Mutating a minibinder against a Weissella DUF1810 protein

The target is a DUF1810 domain-containing protein from Weissella, with this sequence: MDEALANDIKRFILAQDEANSFQTAVDELTAGKKDSHWMWWVFPQLRALGTSERAVYYGLADVDEARAYLANDTLQERLLKVTNIVLGLTTTDIEAVFGDVDARKLQAAWTLFEAVATDKTPFATGLDRYFDGERHSATLAEI

The starting design is a 66-residue minibinder: SEEERRTRRRLGRQLLRHLMRRAPMSPEEAAYLRRLVEEGNEEFFRFLIRAFMEMPDDDDDDERRQ

Folding the sequences together gives this model.
Amino acid sequence: MDEALANDIKRFILAQDEANSFQTAVDELTAGKKDSHWMWWVFPQLRALGTSERAVYYGLADVDEARAYLANDTLQERLLKVTNIVLGLTTTDIEAVFGDVDARKLQAAWTLFEAVATDKTPFATGLDRYFDGERHSATLAEI
Amino acid sequence: SEEERRTRRRLGRQLLRHLMRRAPMSPEEAAYLRRLVEEGNEEFFRFLIRAFMEMPDDDDDDERRQ
């Protein structure tokens, strides 16, 4: 059960490792513009928020899986790394960085991880800086 | 390692279920692909991952109400 969550969560690491996808995310965010398709496995959101096969497969089932995500040392380190890169950008126009749709996915991911993290500070800071402190309402409704 | 093979089998079953919903295939094709998954075949497993990563975006997000 907890073992199954710990194993299922590895799908994110495997996607991030495949074709250098995580490093691509790092490079694009450092340059201030997302250009490739990596949002689903780098800033995951709750499964209930999407209907595509990718949204279902890479969606986090619930808060227990979000906690399992953060309990994995590699995933925690990587999420904090990309969050800190975004927090270091000079612009506050997050839609210019991510595009409108993926900016909403970022808000959803940070809302979810704020809710489950022991150290909420990086996620709360991002929500304050880029979303006027607004949490993602559909995410809150599902947790 | 054996742990890695177990992970490939578990995740491969999930990926294959998603693939089969998108693409019709004969019972014989499905049985062959299931066998590759149950063997923990690394090449097929990575193919499944790449296939899902490379899918085009679709418009079924919650922003559809825009």

The target's site is mostly helical, mixing charged residues such as Asp8, Lys10, Glu18, Glu53 and Arg54 with nonpolar and aromatic ones such as Leu14, Ala15, Trp41, Tyr57 and Tyr58. The binder meets it with helix 1, helix 3 and the tail that follows.

All structures and effects on binding described here are computed predictions, not measurements. Each mutant is made from and compared with the reference, the best design up to that point.

Binder Met53, in helix 3, rests against target Ala15, Glu18 and Trp41. Does M53I weaken binding?

Result: Yes, it is predicted to. Isoleucine loses Ala15 and gains a backbone hydrogen bond to target Arg54. The binder shifts and its Asp57 loses a salt bridge to Arg54, which may contribute to the drop.

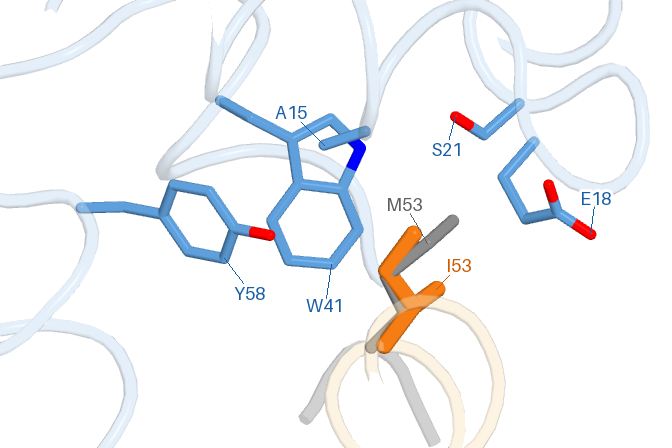
M53I beside target Ala15, Glu18 and Trp41, with the old side chain gray, the new one orange and target residues blue. Each close-up shows one of several predicted models, with close polar atoms joined by dashes; a bond that most other predictions lack is treated as absent in the text.

Binder Thr7, in helix 1, touches target Lys10. Is T7S affinity-enhancing, affinity-reducing or neutral?

Result: Strongly affinity-reducing, as modelled. Serine hydrogen-bonds to target Asp8 instead, and binder His18 loses touch with target Val56. Threonine's methyl group may supply useful packing, though these small changes hardly explain so large a loss.

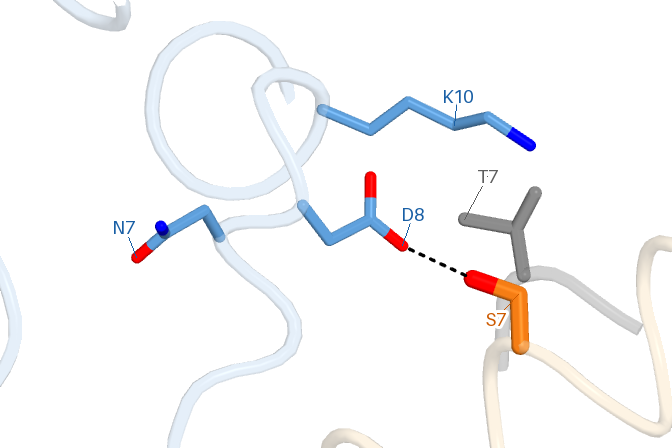
T7S with target Asn7, Asp8 and Lys10.

In the binder's tail, Met55 makes a backbone hydrogen bond to target Arg54, Asp58 contacts target Ser52, and Asp61 grazes target Trp40 and Val101. Does a mutant with M55E, D58W and D61S bind better or worse than the reference?

Result: Far worse in the prediction, which finds no reliable bound arrangement. The loss cannot be pinned on any one mutation.

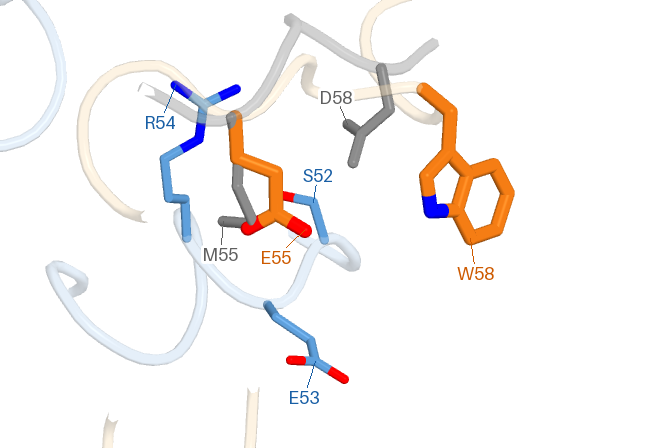
M55E and D58W near target Ser52, Glu53 and Arg54.

Binder Arg21, in helix 1, forms a salt bridge with target Glu53. Does R21H leave binding unchanged?

Result: Yes, predicted binding is about the same. Histidine hydrogen-bonds to Glu53, so a neutral polar partner may suffice here, and binder Glu63 picks up target Val101. The reference keeps Arg21.

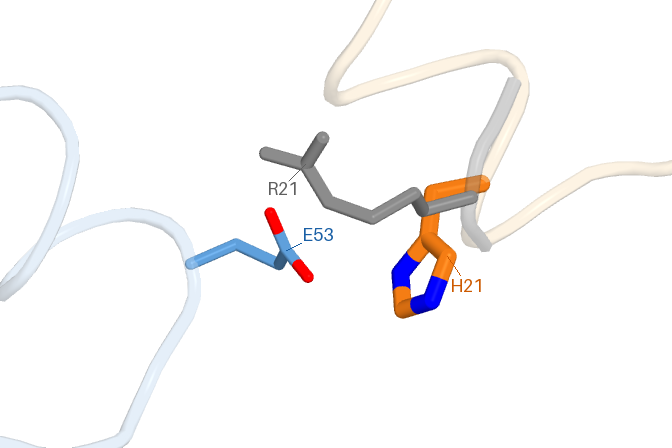
R21H next to target Glu53.

Binder Phe52, in helix 3, lies against target Glu53, Tyr57 and Tyr58. Does F52W weaken binding?

Result: Yes, computed binding falls sharply, and the binder's placement becomes uncertain. The larger indole probably does not fit where a phenyl ring meets the tyrosines.

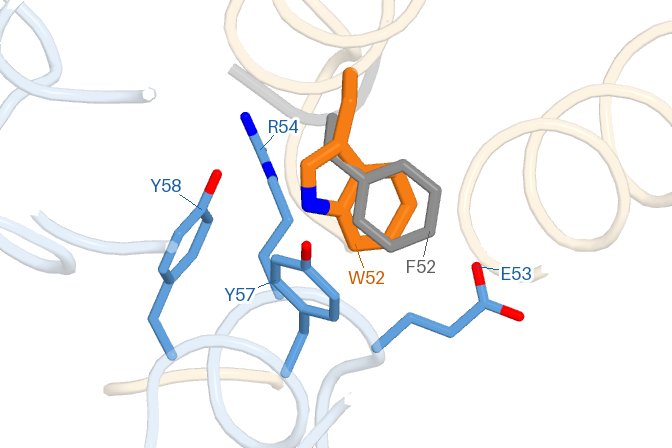
F52W among target Glu53, Arg54, Tyr57 and Tyr58.

Binder Leu15, in helix 1, touches target Tyr57, while Phe45, in helix 3, touches target Leu14. Do L15D and F45L together enhance affinity, reduce it or neither?

Result: They greatly reduce predicted affinity, leaving no convincing complex. Burying a carboxylate against an aromatic ring is probably costly, but the smaller side chain at position 45 could also matter.

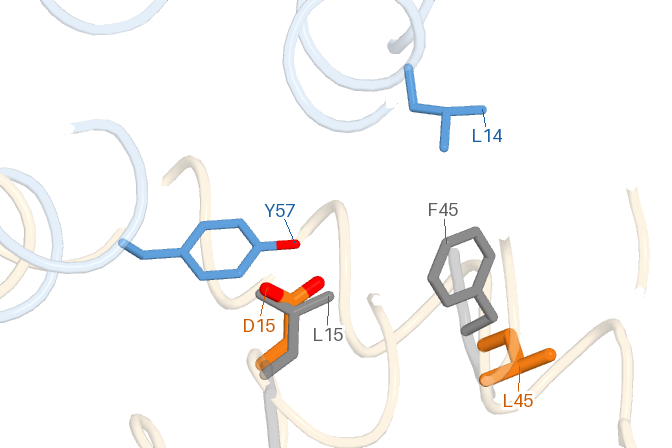
L15D and F45L laid onto the reference's pose, with target Leu14 and Tyr57.

Binder His18, in helix 1, hydrogen-bonds to target Glu53 and contacts Val56 and Tyr57. Binder Met53 meets target Ala15, Glu18 and Trp41, and the tail's Asp60 meets target Ser52. Is binding better or worse with H18A, M53I and D60P?

Result: Worse; modelled binding drops. Ala18 only brushes Glu53, Ile53 trades Ala15 for target Tyr58, and Pro60 makes no lasting contact. The binder shifts, bringing its Ile49 to target Leu14 but separating its Glu3 from target Lys10. The lost polar bonds may contribute.

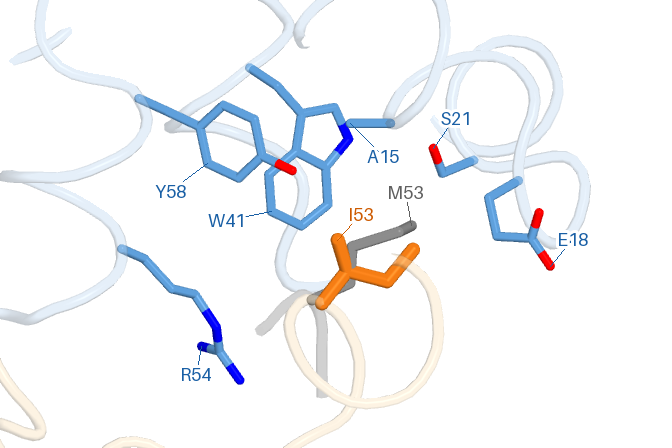
M53I with target Ala15, Glu18, Trp41 and Tyr58.

Binder Leu15 sits against target Tyr57, and the tail's Asp62 has no regular partner. Do L15Y and D62L leave binding unchanged?

Result: No, predicted binding goes down. Tyr15 keeps Tyr57 and hydrogen-bonds to target Tyr58, Leu62 reaches target Leu49 and Lys105, and binder Gln14 gains a hydrogen bond to Tyr57. These added contacts do not explain the decline.

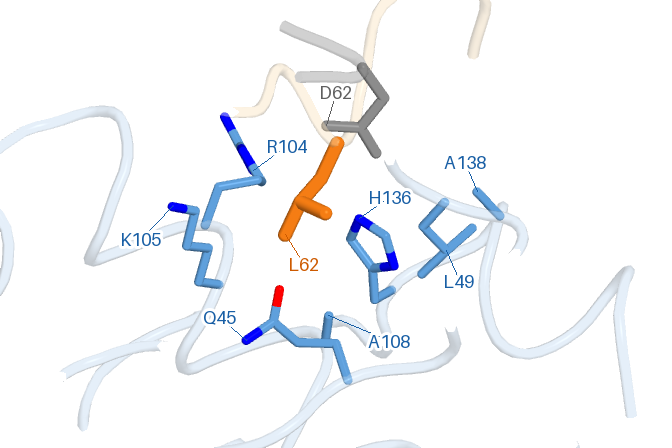
D62L near target Leu49, Arg104 and Lys105.

Binder Ile49, in helix 3, leans on target Glu18. Does I49F weaken binding?

Result: Yes, severely in the prediction, with no dependable docking. A rigid aromatic ring may be too bulky for the gap between helix 3 and the target.

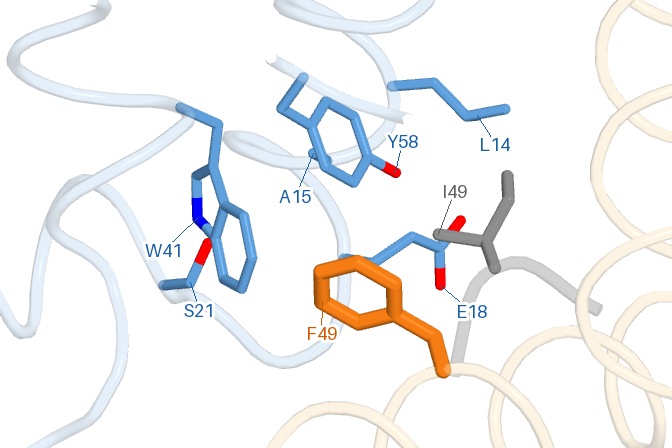
I49F with target Leu14, Ala15, Glu18 and Trp41.

Binder Glu3, in helix 1, forms a salt bridge with target Lys10. In the tail, Met55 has its backbone bond to target Arg54 and Glu63 has no stable contact. Is the combination of E3D, M55Y and E63D enhancing, reducing or neutral?

Result: It reduces computed affinity, and the binder shifts. Tyr55 keeps the backbone bond and lies against target Glu53 and Arg54, but neither new aspartate holds on to the target. Asp3 may be too short to reach Lys10.

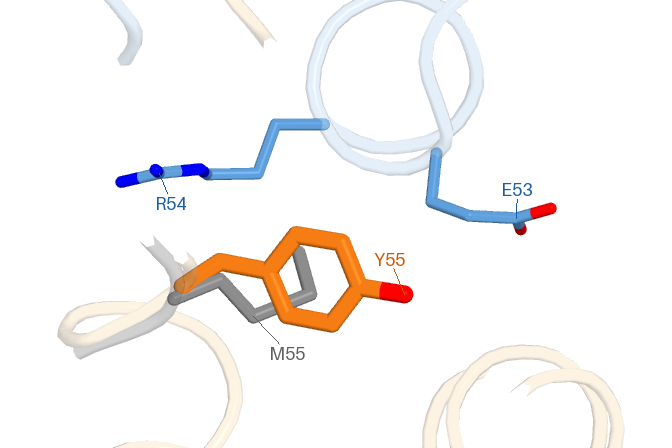
M55Y beside target Glu53 and Arg54.

Binder Arg46, in helix 3, pairs with target Glu18, and binder Met55 bonds through the backbone to target Arg54. Does a mutant with R46P and M55Y bind better or worse?

Result: Much worse, as predicted, with no well-defined complex. Proline lacks the backbone amide hydrogen a helix needs, so it plausibly distorts helix 3, although its effect is not isolated.

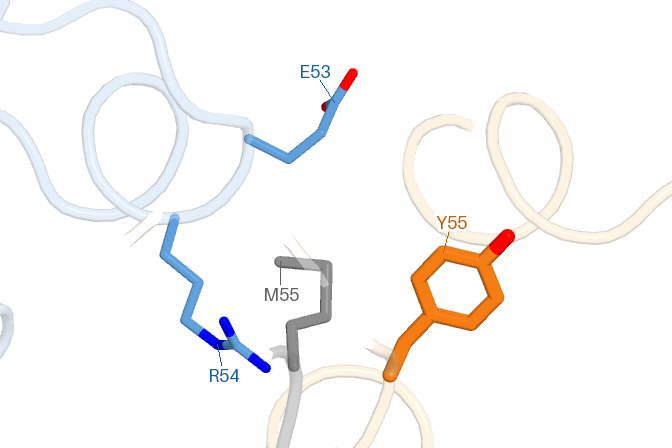
M55Y with target Glu53 and Arg54.

Binder Arg10, in helix 1, touches target Ala4 and forms a salt bridge with target Asp8. Binder Phe45 and Asp60 contact target Leu14 and Ser52, respectively. Do R10G, F45Y and D60S leave binding unchanged?

Result: No, modelled binding falls steeply, and the binder has no clear position. Glycine removes the salt-bridging side chain and may loosen the helix, though the other mutations could share the blame.

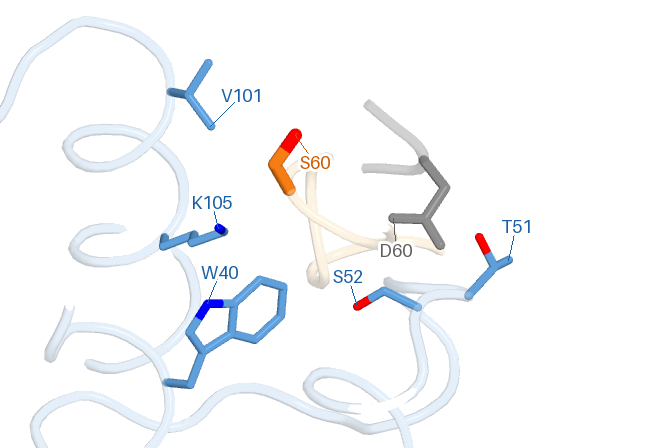
D60S laid onto the reference's pose, near target Trp40, Thr51 and Ser52.

Binder Met53 offers an uncharged side chain to target Ala15, Glu18 and Trp41. Does M53K weaken binding?

Result: No, it strengthens predicted binding, and this mutant becomes the reference. Lysine still touches Ala15 and Trp41, while adding a salt bridge to Glu18 and hydrogen bonds to the backbone of Ala15 and Glu18. Binder Arg46 loses its own bridge to Glu18. Lysine seems to suit this spot because its hydrocarbon stem packs much like methionine while its charged tip satisfies nearby oxygens.

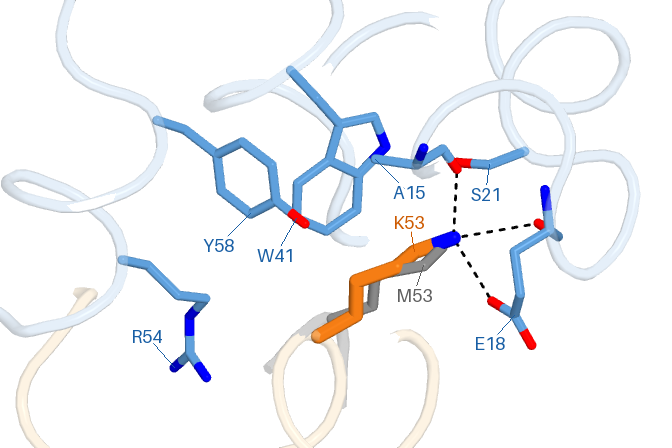
M53K among target Ala15, Glu18 and Trp41.

Binder Leu15 touches target Tyr57. Binder Phe52 contacts target Glu53, Arg54, Tyr57 and Tyr58, with a backbone bond to Arg54, and the tail's Gln66 skims target Arg104 and His136. Are L15F, F52I and Q66E together enhancing, reducing or neutral?

Result: They sharply reduce expected affinity, and no trustworthy complex emerges. Taken with F52W, this suggests that position 52 needs phenylalanine's shape, though crowding at position 15 is also possible.

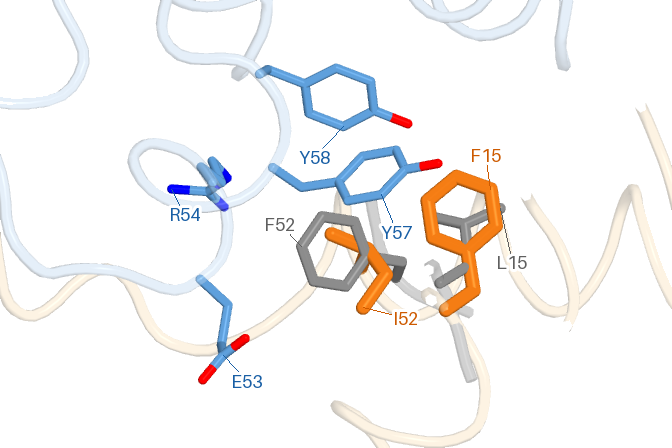
F52I and L15F with target Glu53, Arg54, Tyr57 and Tyr58.

Binder Arg64, in the tail, has no consistent target contact. Does R64E bind better or worse than the reference?

Result: Neither; predicted binding is about the same, and Arg64 stays. Glu64 touches target Val101, but charge at this peripheral position appears to matter little.

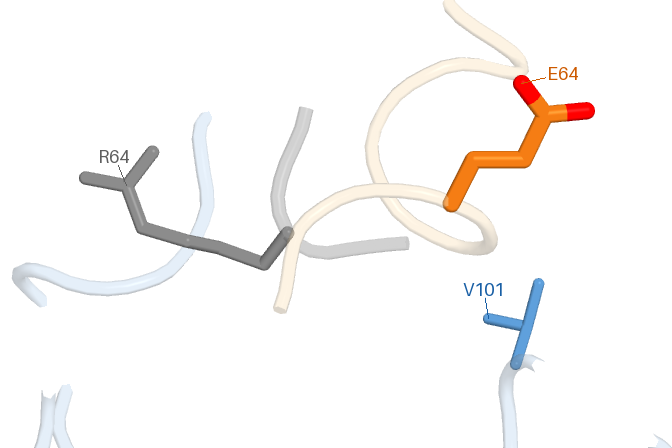
R64E near target Val101, with the reference laid onto the mutant's pose.

Binder Ile49 touches target Glu18, while binder Lys53 forms a salt bridge with that glutamate and contacts target Ala15 and Trp41. Do I49T and K53I leave binding unchanged?

Result: No, computed binding goes up, and both mutations enter the reference. Thr49 meets target Leu14. Ile53 nestles against target Ala15, Glu18, Trp41 and Tyr58, with a backbone bond to Arg54. In helix 1, Glu4 takes over the bridge to target Lys10, and His18 loses its hydrogen bond to target Glu53 and its contact with Tyr57. Since M53I fares worse alongside Ile49, the smaller Thr49 may give Ile53 room to settle.

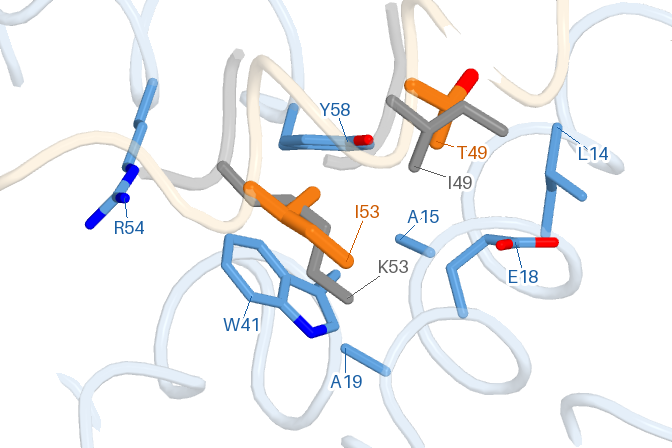
K53I and I49T with target Leu14, Ala15, Glu18, Trp41 and Tyr58.

Binder Leu11, in helix 1, touches target Arg11 and Tyr57. In the tail, Asp57 contacts target His37 and forms a salt bridge with Arg54, and Arg65 touches target Val101. Do L11Q, D57P and R65S weaken binding?

Result: No, they strengthen it in the prediction, and all are carried forward. Gln11 keeps leucine's contacts and adds a hydrogen bond to the backbone of target Asp8, which binder Thr7 stops touching. Pro57 rests on His37 and Arg54, and Ser65 stays on Val101. The new bond or a stiffer tail could help, but neither is tested alone.

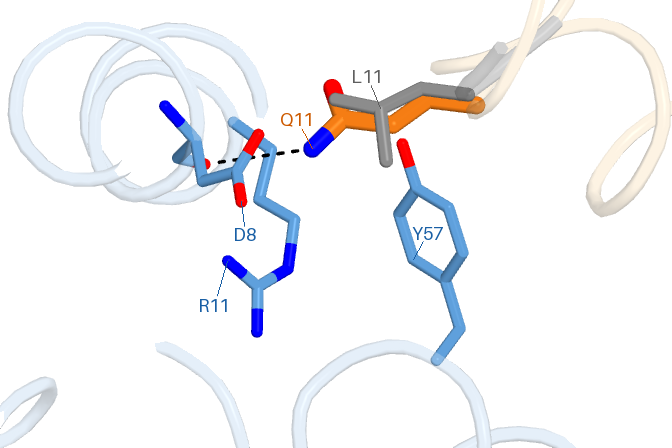
L11Q with target Asp8, Arg11 and Tyr57.

Binder His18 now lies against target Glu53 and Val56. Is H18F affinity-enhancing, affinity-reducing or neutral?

Result: About neutral, as modelled, so His18 remains. Phenylalanine touches the same residues, suggesting that either ring can provide this packing.

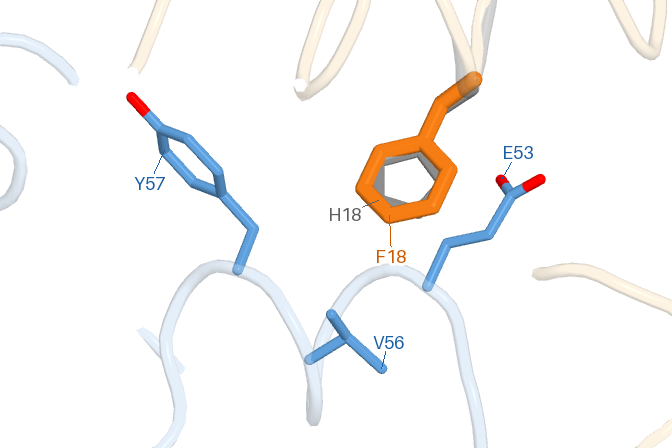
H18F beside target Glu53, Val56 and Tyr57.

In helix 1, binder Glu3 touches the target's own Glu3 and Ala4, and binder Gln14 touches target Tyr57. Binder Thr49 meets target Leu14 and Ala15. Is binding better or worse with E3G, Q14K and T49Y?

Result: Far worse by prediction, with no credible bound structure. As with I49F, an aromatic ring at position 49 may crowd the interface, though the helix 1 mutations could contribute.

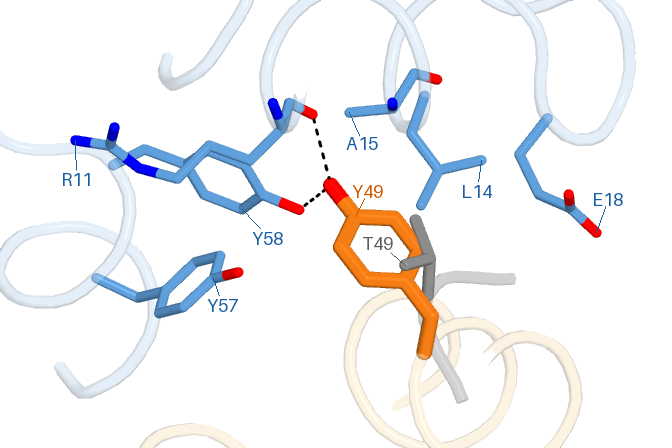
T49Y among target Arg11, Leu14, Ala15 and Glu18.

The best design carries L11Q, I49T, M53I, D57P and R65S, and is predicted to bind far better than the start, with a confidently modelled interface: SEEERRTRRRQGRQLLRHLMRRAPMSPEEAAYLRRLVEEGNEEFFRFLTRAFIEMPPDDDDDERSQ

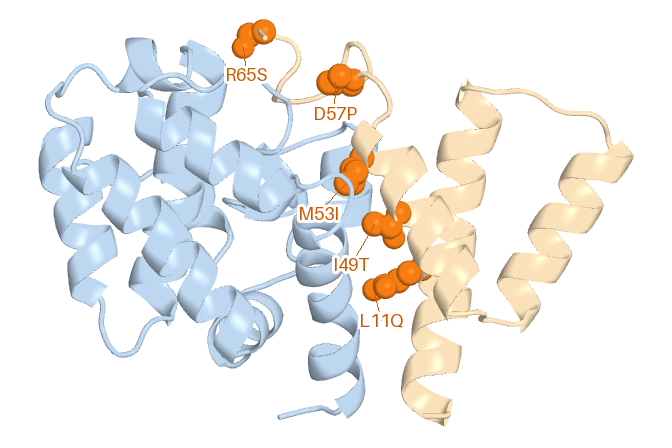
The final complex, with the target pale blue, the binder pale orange and side chains that differ from the start as orange spheres.

The predictions favor a closely fitted helix 3, with Phe52 against target Tyr57 and Tyr58, Phe45 on target Leu14, and a small Thr49 paired with Ile53, which reaches target Trp41. With isoleucine at binder position 49, position 53 does better as a lysine that engages target Glu18.

Along helix 1, the favored design sets Glu4 opposite target Lys10, Arg10 opposite target Asp8, and Arg21 and Arg22 opposite target Glu53. Binder Gln11 and Leu15 cover target Tyr57, and position 7 prefers threonine to serine. Histidine at 21, phenylalanine at 18 and glutamate at 64 are tolerated, while the tail's Pro57 belongs to a favorable combination.

The predictions argue against aromatic rings at binder position 49 and against resizing Phe52. Less directly, they disfavor aspartate or aromatic rings at position 15, and proline or glycine within the contacting helices.